# Reading a nanobody interface through its side chains

The target is a helix-turn-helix domain-containing protein from Leuconostoc.

Target sequence: MNRLKELREKQKISLAKLSKILKNKYSQNPSPQTLMRYEKEENQPRTDIFESLADYFDVDPEYLVGWSDIKRKNAQ

Starting nanobody, numbered sequentially along the chain: QLQLVESGGGLVQAGGSMRLSCAASGSISDYVMGWHRQAPGKQRELVAAIYMFAIDYDDSVKGRFTISRDNTKNTVYLQMNSLKVEDTAVYYCARSQHTGFANAYWGQGTQVTVSS

Predicted starting complex, target first:
């Protein structure tokens, strides 16, 4: 199970706010409902949205998808 | 209906290398793709998975196996190096919406036999 919901809730932000962050910072426009489906693994994000989520939460891709318990393998 | 067709299996000596391919009849780019294997009398187990830029390996194959994919060819690969007799199994390609392979589509499998 991916960690998208966990990471979003740790920052105490709504799906609507995350959608707005993606629009404002990354020029991407997934709706709050689309983000909810990503959290539930009912749909998977496209590569650019996935990369933006990993960048926003500052985690490695393997951590975001739930395959690693290490947020970032390298300090950089 | 999605079809997954594995190829490249066969007989190889321990220490050798082999490359498996999985051709999909549909898109793979937005899906979790993986290789699983089933040895005689054992449960099917995850070998490697790839999703976007994230990759996972079973500990028994880390450093020896490499998963990759070509989205333009709808094909997933498994490069297997330093093969051991314990790697002998039927290898299955899988596609899923879920990072845990729930409700996955499976190929028919390709036999890999490693002789000492």

The structures and binding effects described here may be plausible, but all are computed rather than measured.

## CDR2 and the surface around target Trp67

Binder Tyr51 hydrogen-bonds to target Gln44 and rests against Phe50, Val65 and Trp67. Does Tyr51Leu help, hurt, or make no difference?

Prediction: It helps greatly, and becomes the baseline on which further mutations are made. Leucine keeps contact with target Gln44 and Trp67 but gives up the hydrogen bond. A smaller hydrophobic side chain may simply fit here better than the ring.

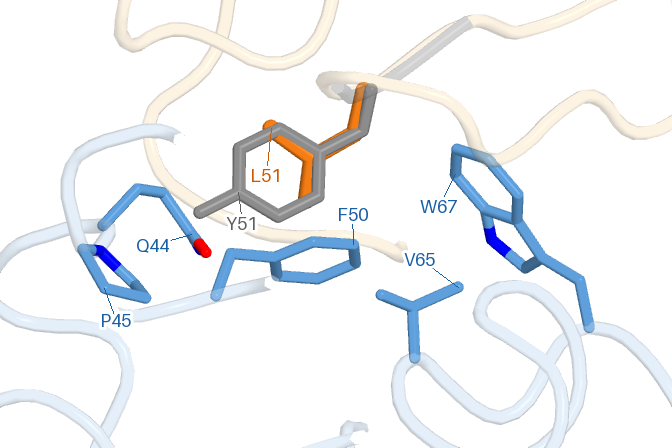
Tyr51Leu, with the old side chain gray, the new one orange, and target residues including Gln44, Val65 and Trp67 blue. Here and below, any dashes link polar atoms that lie close in one sampled model; the text counts only contacts that most of the models share.

Binder Ala54 nestles among target Pro61, Glu62, Val65 and Trp67. Does Ala54Tyr make this a weaker binder?

Prediction: Yes, much weaker. Tyrosine reaches target Phe50 and hydrogen-bonds to Glu51, but neighboring contacts disappear, including the backbone hydrogen bond from binder Ile55 to target Glu62. The bulky ring probably pushes the loop out of place.

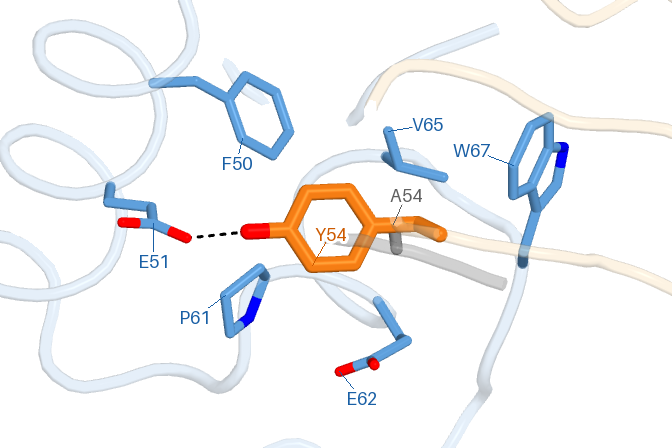
Ala54Tyr beside target Phe50, Glu51, Glu62 and Trp67.

Binder Asp30, in CDR1, grazes target Gln44 and Arg46, while binder Asp56 lies against target Trp67. With a budget only for better binders, does Asp30Thr+Asp56Lys qualify?

Prediction: It qualifies; binding goes up, and both mutations join the baseline. Thr30 only brushes target Gln44, Pro45 and Arg46, and Lys56 stays on Trp67. Shedding negative charge may suit this glutamate-rich site, though neither mutation can be credited alone.

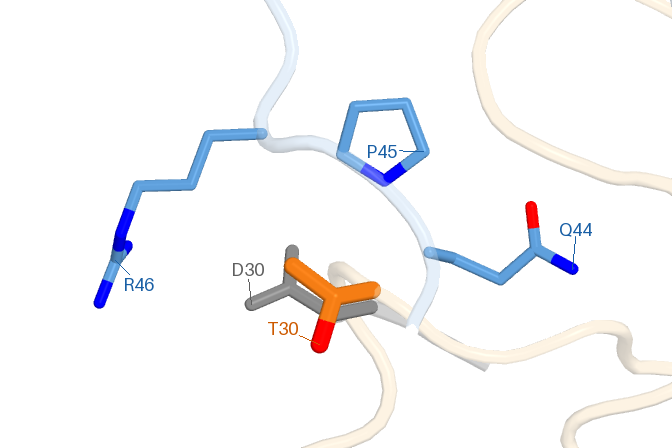
Asp30Thr near target Gln44, Pro45 and Arg46.

## The loops facing target Glu41 and Glu62

Binder Ile50 skims target Trp67. In CDR3, binder Thr99 hydrogen-bonds through its side chain to target Glu41 and the Met1 backbone, and through its own backbone to Glu41 and Trp67. Is Ile50Phe+Thr99Asn helpful, harmful, or neutral?

Prediction: Very harmful. The variant cannot be placed reliably on the target. Disturbing the threonine's hydrogen bonds is a plausible cause, but the larger residue at position 50 could also contribute.

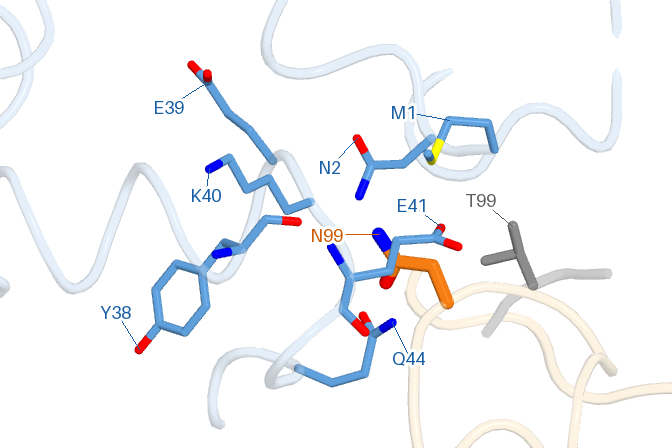
Thr99Asn, overlaid on the earlier design's pose, near target Met1, Glu41 and Gln44.

Binder Ala54 offers just a methyl group to target Pro61, Glu62, Val65 and Trp67. Does Ala54Ser weaken binding?

Prediction: Yes, it does. Serine loses target Pro61 and Val65, binder Phe53 leaves target Glu51, and binder Ile55 loses its bond to target Glu62. Even a hydroxyl seems too much for this snug, largely nonpolar spot.

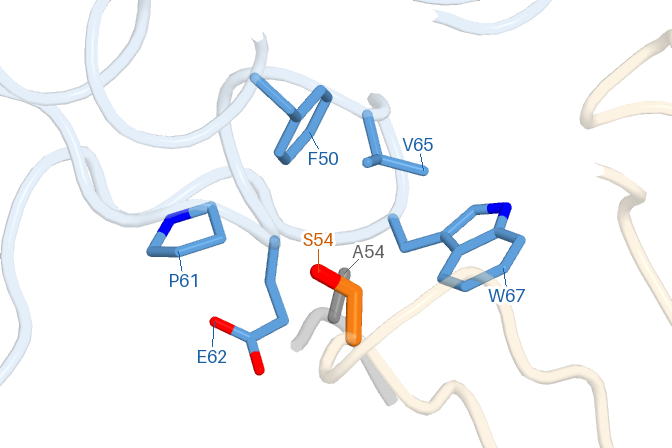
Ala54Ser among target Pro61, Glu62, Val65 and Trp67.

Binder Thr99 uses its hydroxyl to bond with target Met1 and Glu41. If only improved binding earns a place, does Thr99Ile get one?

Prediction: It doesn't; binding falls sharply, and no trustworthy bound arrangement emerges. Isoleucine both removes the hydroxyl and adds bulk, a likely mismatch for a close polar contact.

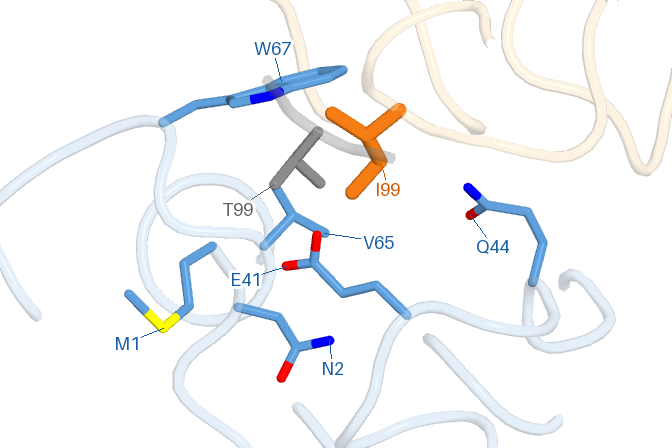
Thr99Ile with target Met1, Glu41 and Trp67.

Next door, binder His98 leans on target Glu41. How does His98Tyr rate: help, harm, or neither?

Prediction: It harms binding. Tyrosine still touches target Glu41, so the contacts do not explain the decline.

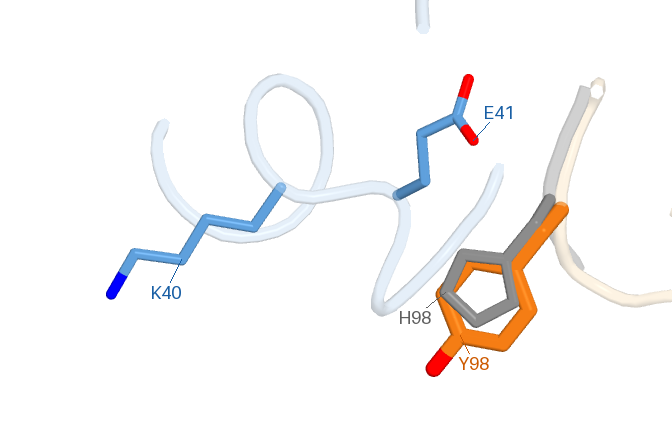
His98Tyr beside target Lys40 and Glu41.

Binder Leu51 meets target Gln44, Val65 and Trp67, while binder His98 meets target Glu41. Is the binder weaker with Leu51Ile+His98Asn?

Prediction: Yes, far weaker. Both new residues keep the same partners, but binder Thr99 loses its backbone hydrogen bond to target Trp67. CDR3 may have shifted, though this trial alone cannot divide the blame.

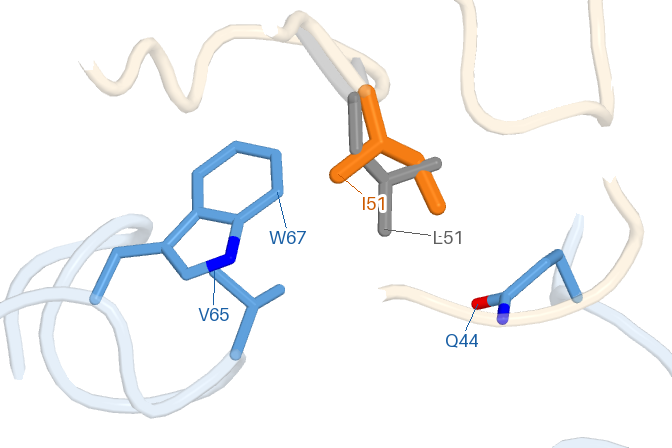
Leu51Ile against target Gln44, Val65 and Trp67.

Binder Lys56 lies along target Trp67. Does Lys56Arg merit a budget reserved for gains in binding?

Prediction: It doesn't; binding is about flat, so lysine stays. Arginine makes the same contact, suggesting that either long, positive side chain can serve beside the aromatic ring.

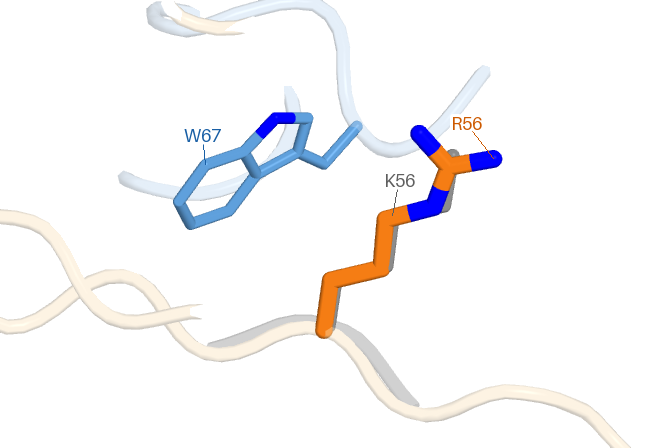
Lys56Arg next to target Trp67.

Binder His98, which touches target Glu41, now changes with Leu51 left in place. Does His98Asn alone help, hurt, or do nothing?

Prediction: It hurts. Asparagine retains target Glu41, yet the backbone bond between binder Thr99 and target Trp67 again disappears. Histidine may help position its neighbor. The drop is smaller than for Leu51Ile+His98Asn, implying that isoleucine adds a cost of its own in that pair.

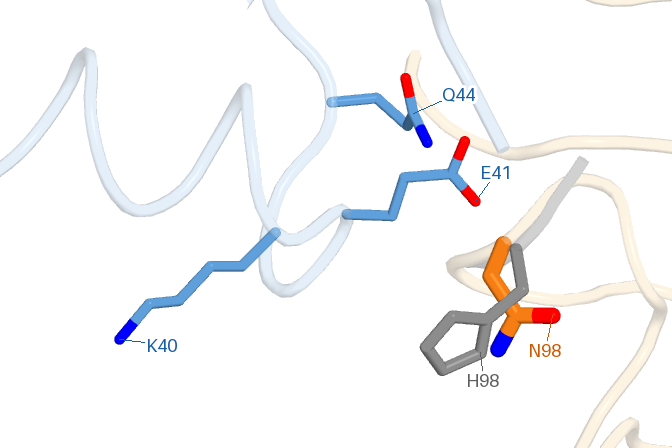
His98Asn near target Lys40, Glu41 and Gln44.

Binder Thr99 bonds to target Met1 and Glu41 through a hydroxyl, where the similarly shaped valine has a methyl. Does Thr99Val make a shortlist limited to stronger binders?

Prediction: It doesn't; binding goes down. Valine touches target Met1, Glu41 and Trp67 and preserves the backbone bonds to Glu41 and Trp67. The side-chain hydrogen bonds are gone, which suggests that shape alone is not enough.

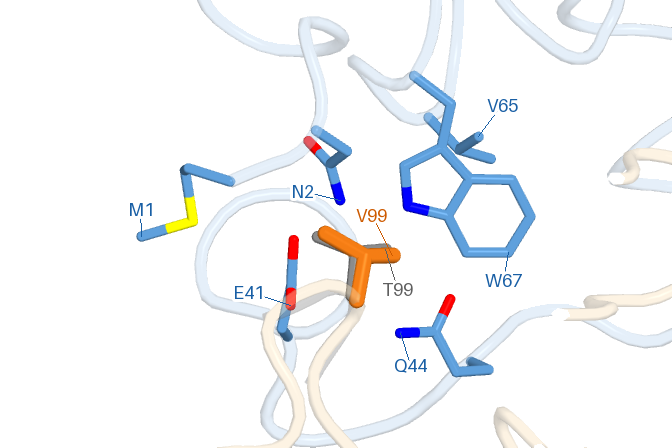
Thr99Val among target Met1, Glu41 and Trp67.

## Along CDR2

Binder Met52 stretches across target Arg46, Thr47 and Phe50. Is Met52Val a help, a hindrance, or neutral?

Prediction: A help, and valine enters the baseline. It keeps target Thr47 and Phe50 while letting go of Arg46. A compact side chain may fill this spot with less flexibility to lose on binding.

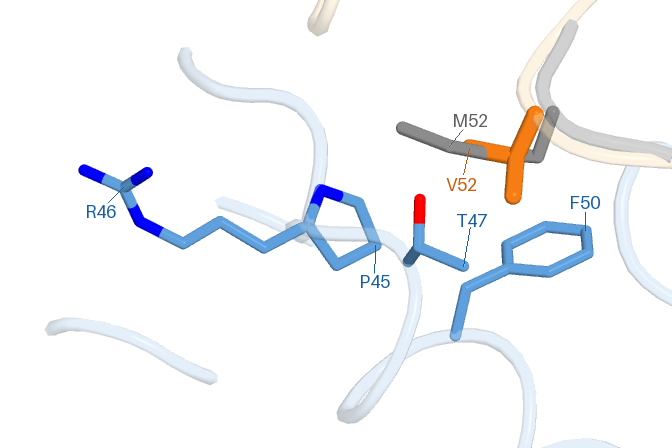
Met52Val beside target Arg46, Thr47 and Phe50.

Binder Ala49 sits directly against target Trp67. Does Ala49Ile loosen the binder's hold?

Prediction: Yes, severely. No dependable model of the complex results. Alanine already reaches the tryptophan, so there is probably little room for a larger, branched side chain.

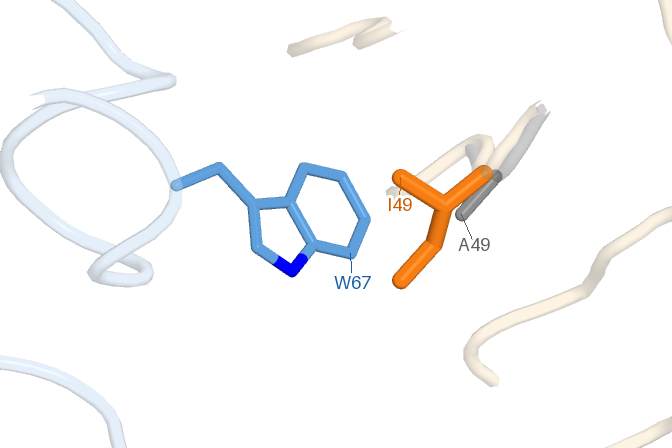
Ala49Ile, overlaid on the earlier design's pose, beside target Trp67.

Binder Ile55 engages target Glu62 through a backbone hydrogen bond. If only tighter binding is worth paying for, does Ile55Lys qualify?

Prediction: It doesn't; binding is essentially unchanged, and isoleucine stays. Lysine makes the same bond to target Glu62. Because that contact uses the main chain, the side chain may matter little.

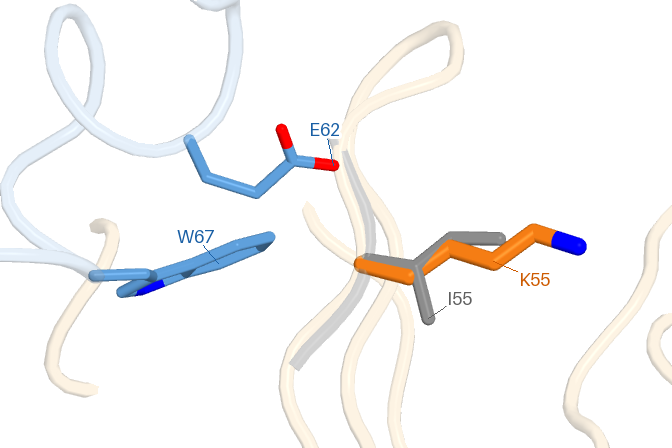
Ile55Lys near target Glu62 and Trp67.

## The target loop from Glu41 to Arg46

In the baseline carrying Val52, binder Thr99 bonds to target Glu41 through its hydroxyl, and to Glu41 and Trp67 through its backbone. In this setting, does Thr99Val help, hurt, or leave binding alone?

Prediction: It hurts badly. Valine touches target Met1, Glu41 and Trp67, but of the hydrogen bonds only the backbone link to Glu41 survives. Losing the Trp67 bond as well may explain why the same mutation costs more here.

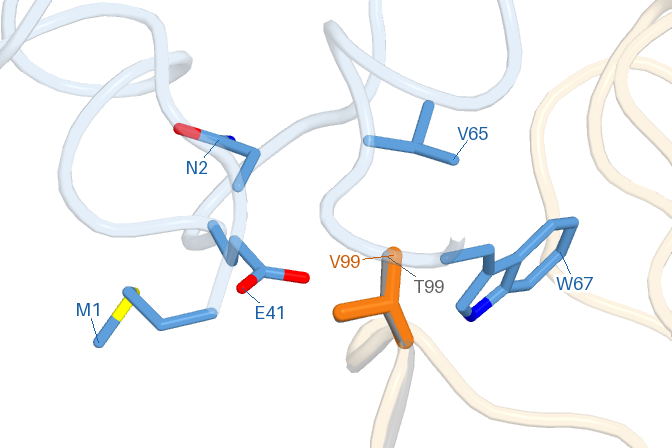
Thr99Val with target Met1, Glu41, Val65 and Trp67.

Binder Leu51 fits against target Gln44, Val65 and Trp67. Does Leu51Pro give a weaker binder?

Prediction: Yes, by a wide margin, and its position on the target is uncertain. Proline has less reach and restricts the backbone, so it could spoil both the hydrophobic contact and the shape of CDR2.

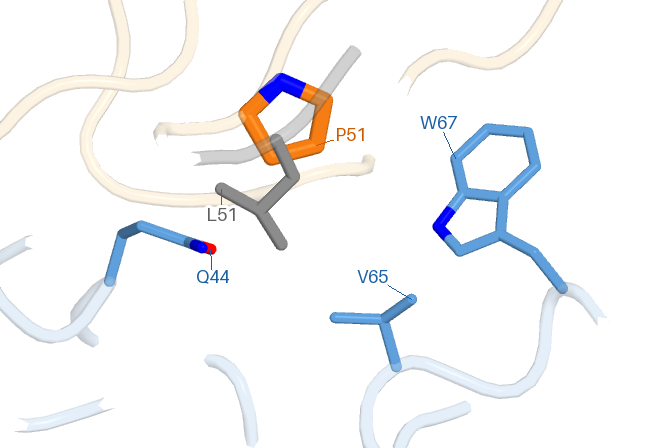
Leu51Pro with target Gln44, Val65 and Trp67.

Binder Gln97 makes a backbone hydrogen bond to target Gln44. With room only for improvements, does Gln97Ala make the cut?

Prediction: It doesn't; binding drops steeply, with no convincing placement on the target. Alanine could in principle make the same backbone bond, so that contact does not explain the loss. Glutamine may help hold CDR3 in shape.

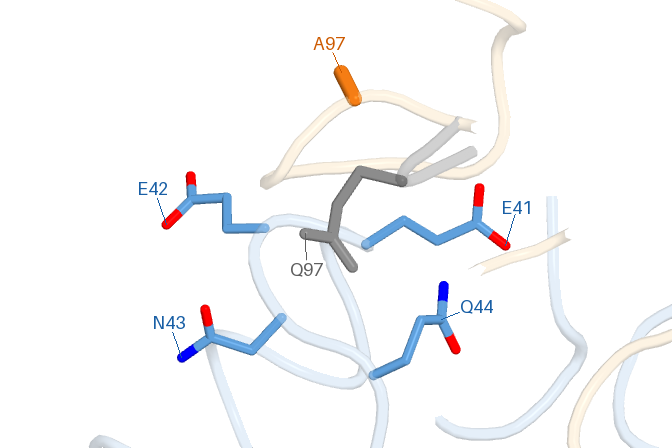
Gln97Ala, overlaid on the earlier design's pose, near target Glu41, Glu42, Asn43 and Gln44.

Binder Thr30 now rests on target Arg46, and binder Lys56 on target Trp67. Is Thr30Arg+Lys56Phe better, worse, or neutral for binding?

Prediction: Worse. Arg30 trades the contact with target Arg46 for a hydrogen bond to the Gln44 backbone, and Phe56 remains on target Trp67. Repulsion near Arg46 or the lost charge at binder position 56 could be responsible, but the effects cannot be separated.

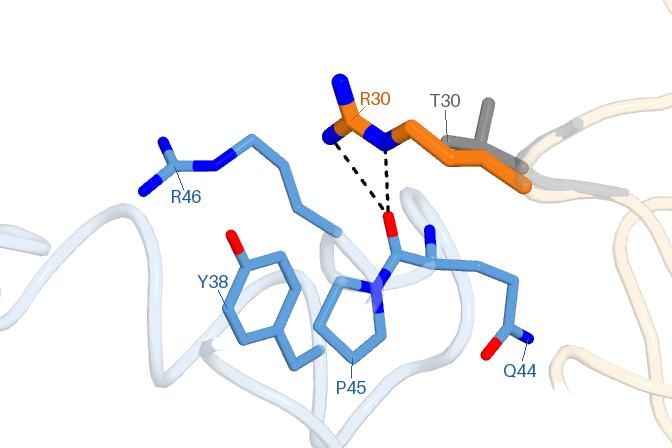
Thr30Arg near target Gln44, Pro45 and Arg46.

Binder Leu51 contacts target Gln44, Val65 and Trp67, while binder Phe53 covers target Glu51 and Pro61. Does Leu51Arg+Phe53Gln weaken binding?

Prediction: Yes, greatly. Arg51 keeps leucine's partners and adds hydrogen bonds to target Gln44 and the Pro45 backbone, while Gln53 retains only target Pro61. Placing a charge against a hydrophobic patch, removing an aromatic ring, or both may outweigh the new bonds.

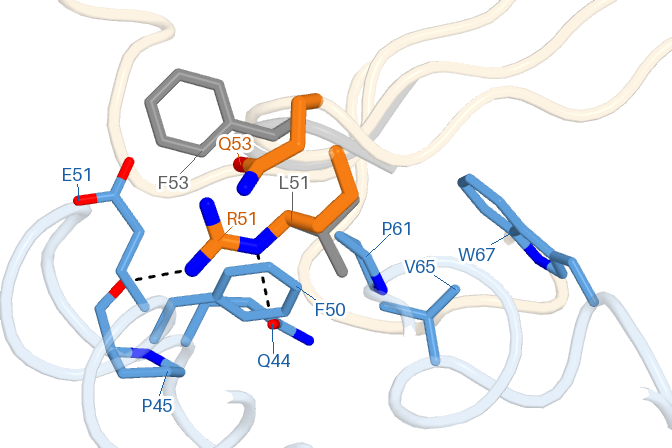
Leu51Arg+Phe53Gln among target Gln44, Pro45, Glu51, Pro61 and Trp67.

## The whole interface

The best design carries Asp30Thr+Tyr51Leu+Met52Val+Asp56Lys and is predicted to bind far better than the starting nanobody.

Final sequence: QLQLVESGGGLVQAGGSMRLSCAASGSISTYVMGWHRQAPGKQRELVAAILVFAIKYDDSVKGRFTISRDNTKNTVYLQMNSLKVEDTAVYYCARSQHTGFANAYWGQGTQVTVSS

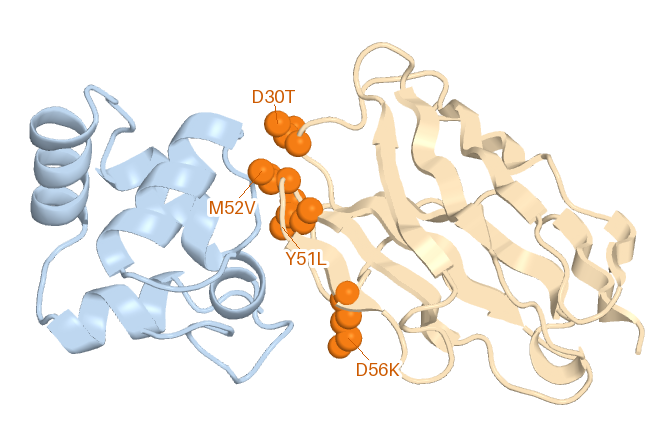
The final complex, with the target pale blue, the binder pale orange, and side chains that differ from the start as orange spheres.

The predictions favor a closely fitted, hydrophobic CDR2. Around target Trp67, that means leucine at binder position 51 and small alanines at 49 and 54. Valine suits position 52 against target Thr47 and Phe50, and binder Phe53 is worth keeping, although it is never changed alone. Binder Thr30 and Lys56 are favored as a pair over the aspartates, with arginine an equal at 56 and lysine tolerated at 55.

In CDR3, the predictions favor keeping Gln97, His98 and Thr99, with threonine supplying a compact hydroxyl for target Glu41. They argue against extra bulk at 49 or 54, even serine at 54, tyrosine or proline at 51, and a nonpolar replacement at 99. On this target, an added hydrogen bond is not expected to pay for a poorer fit.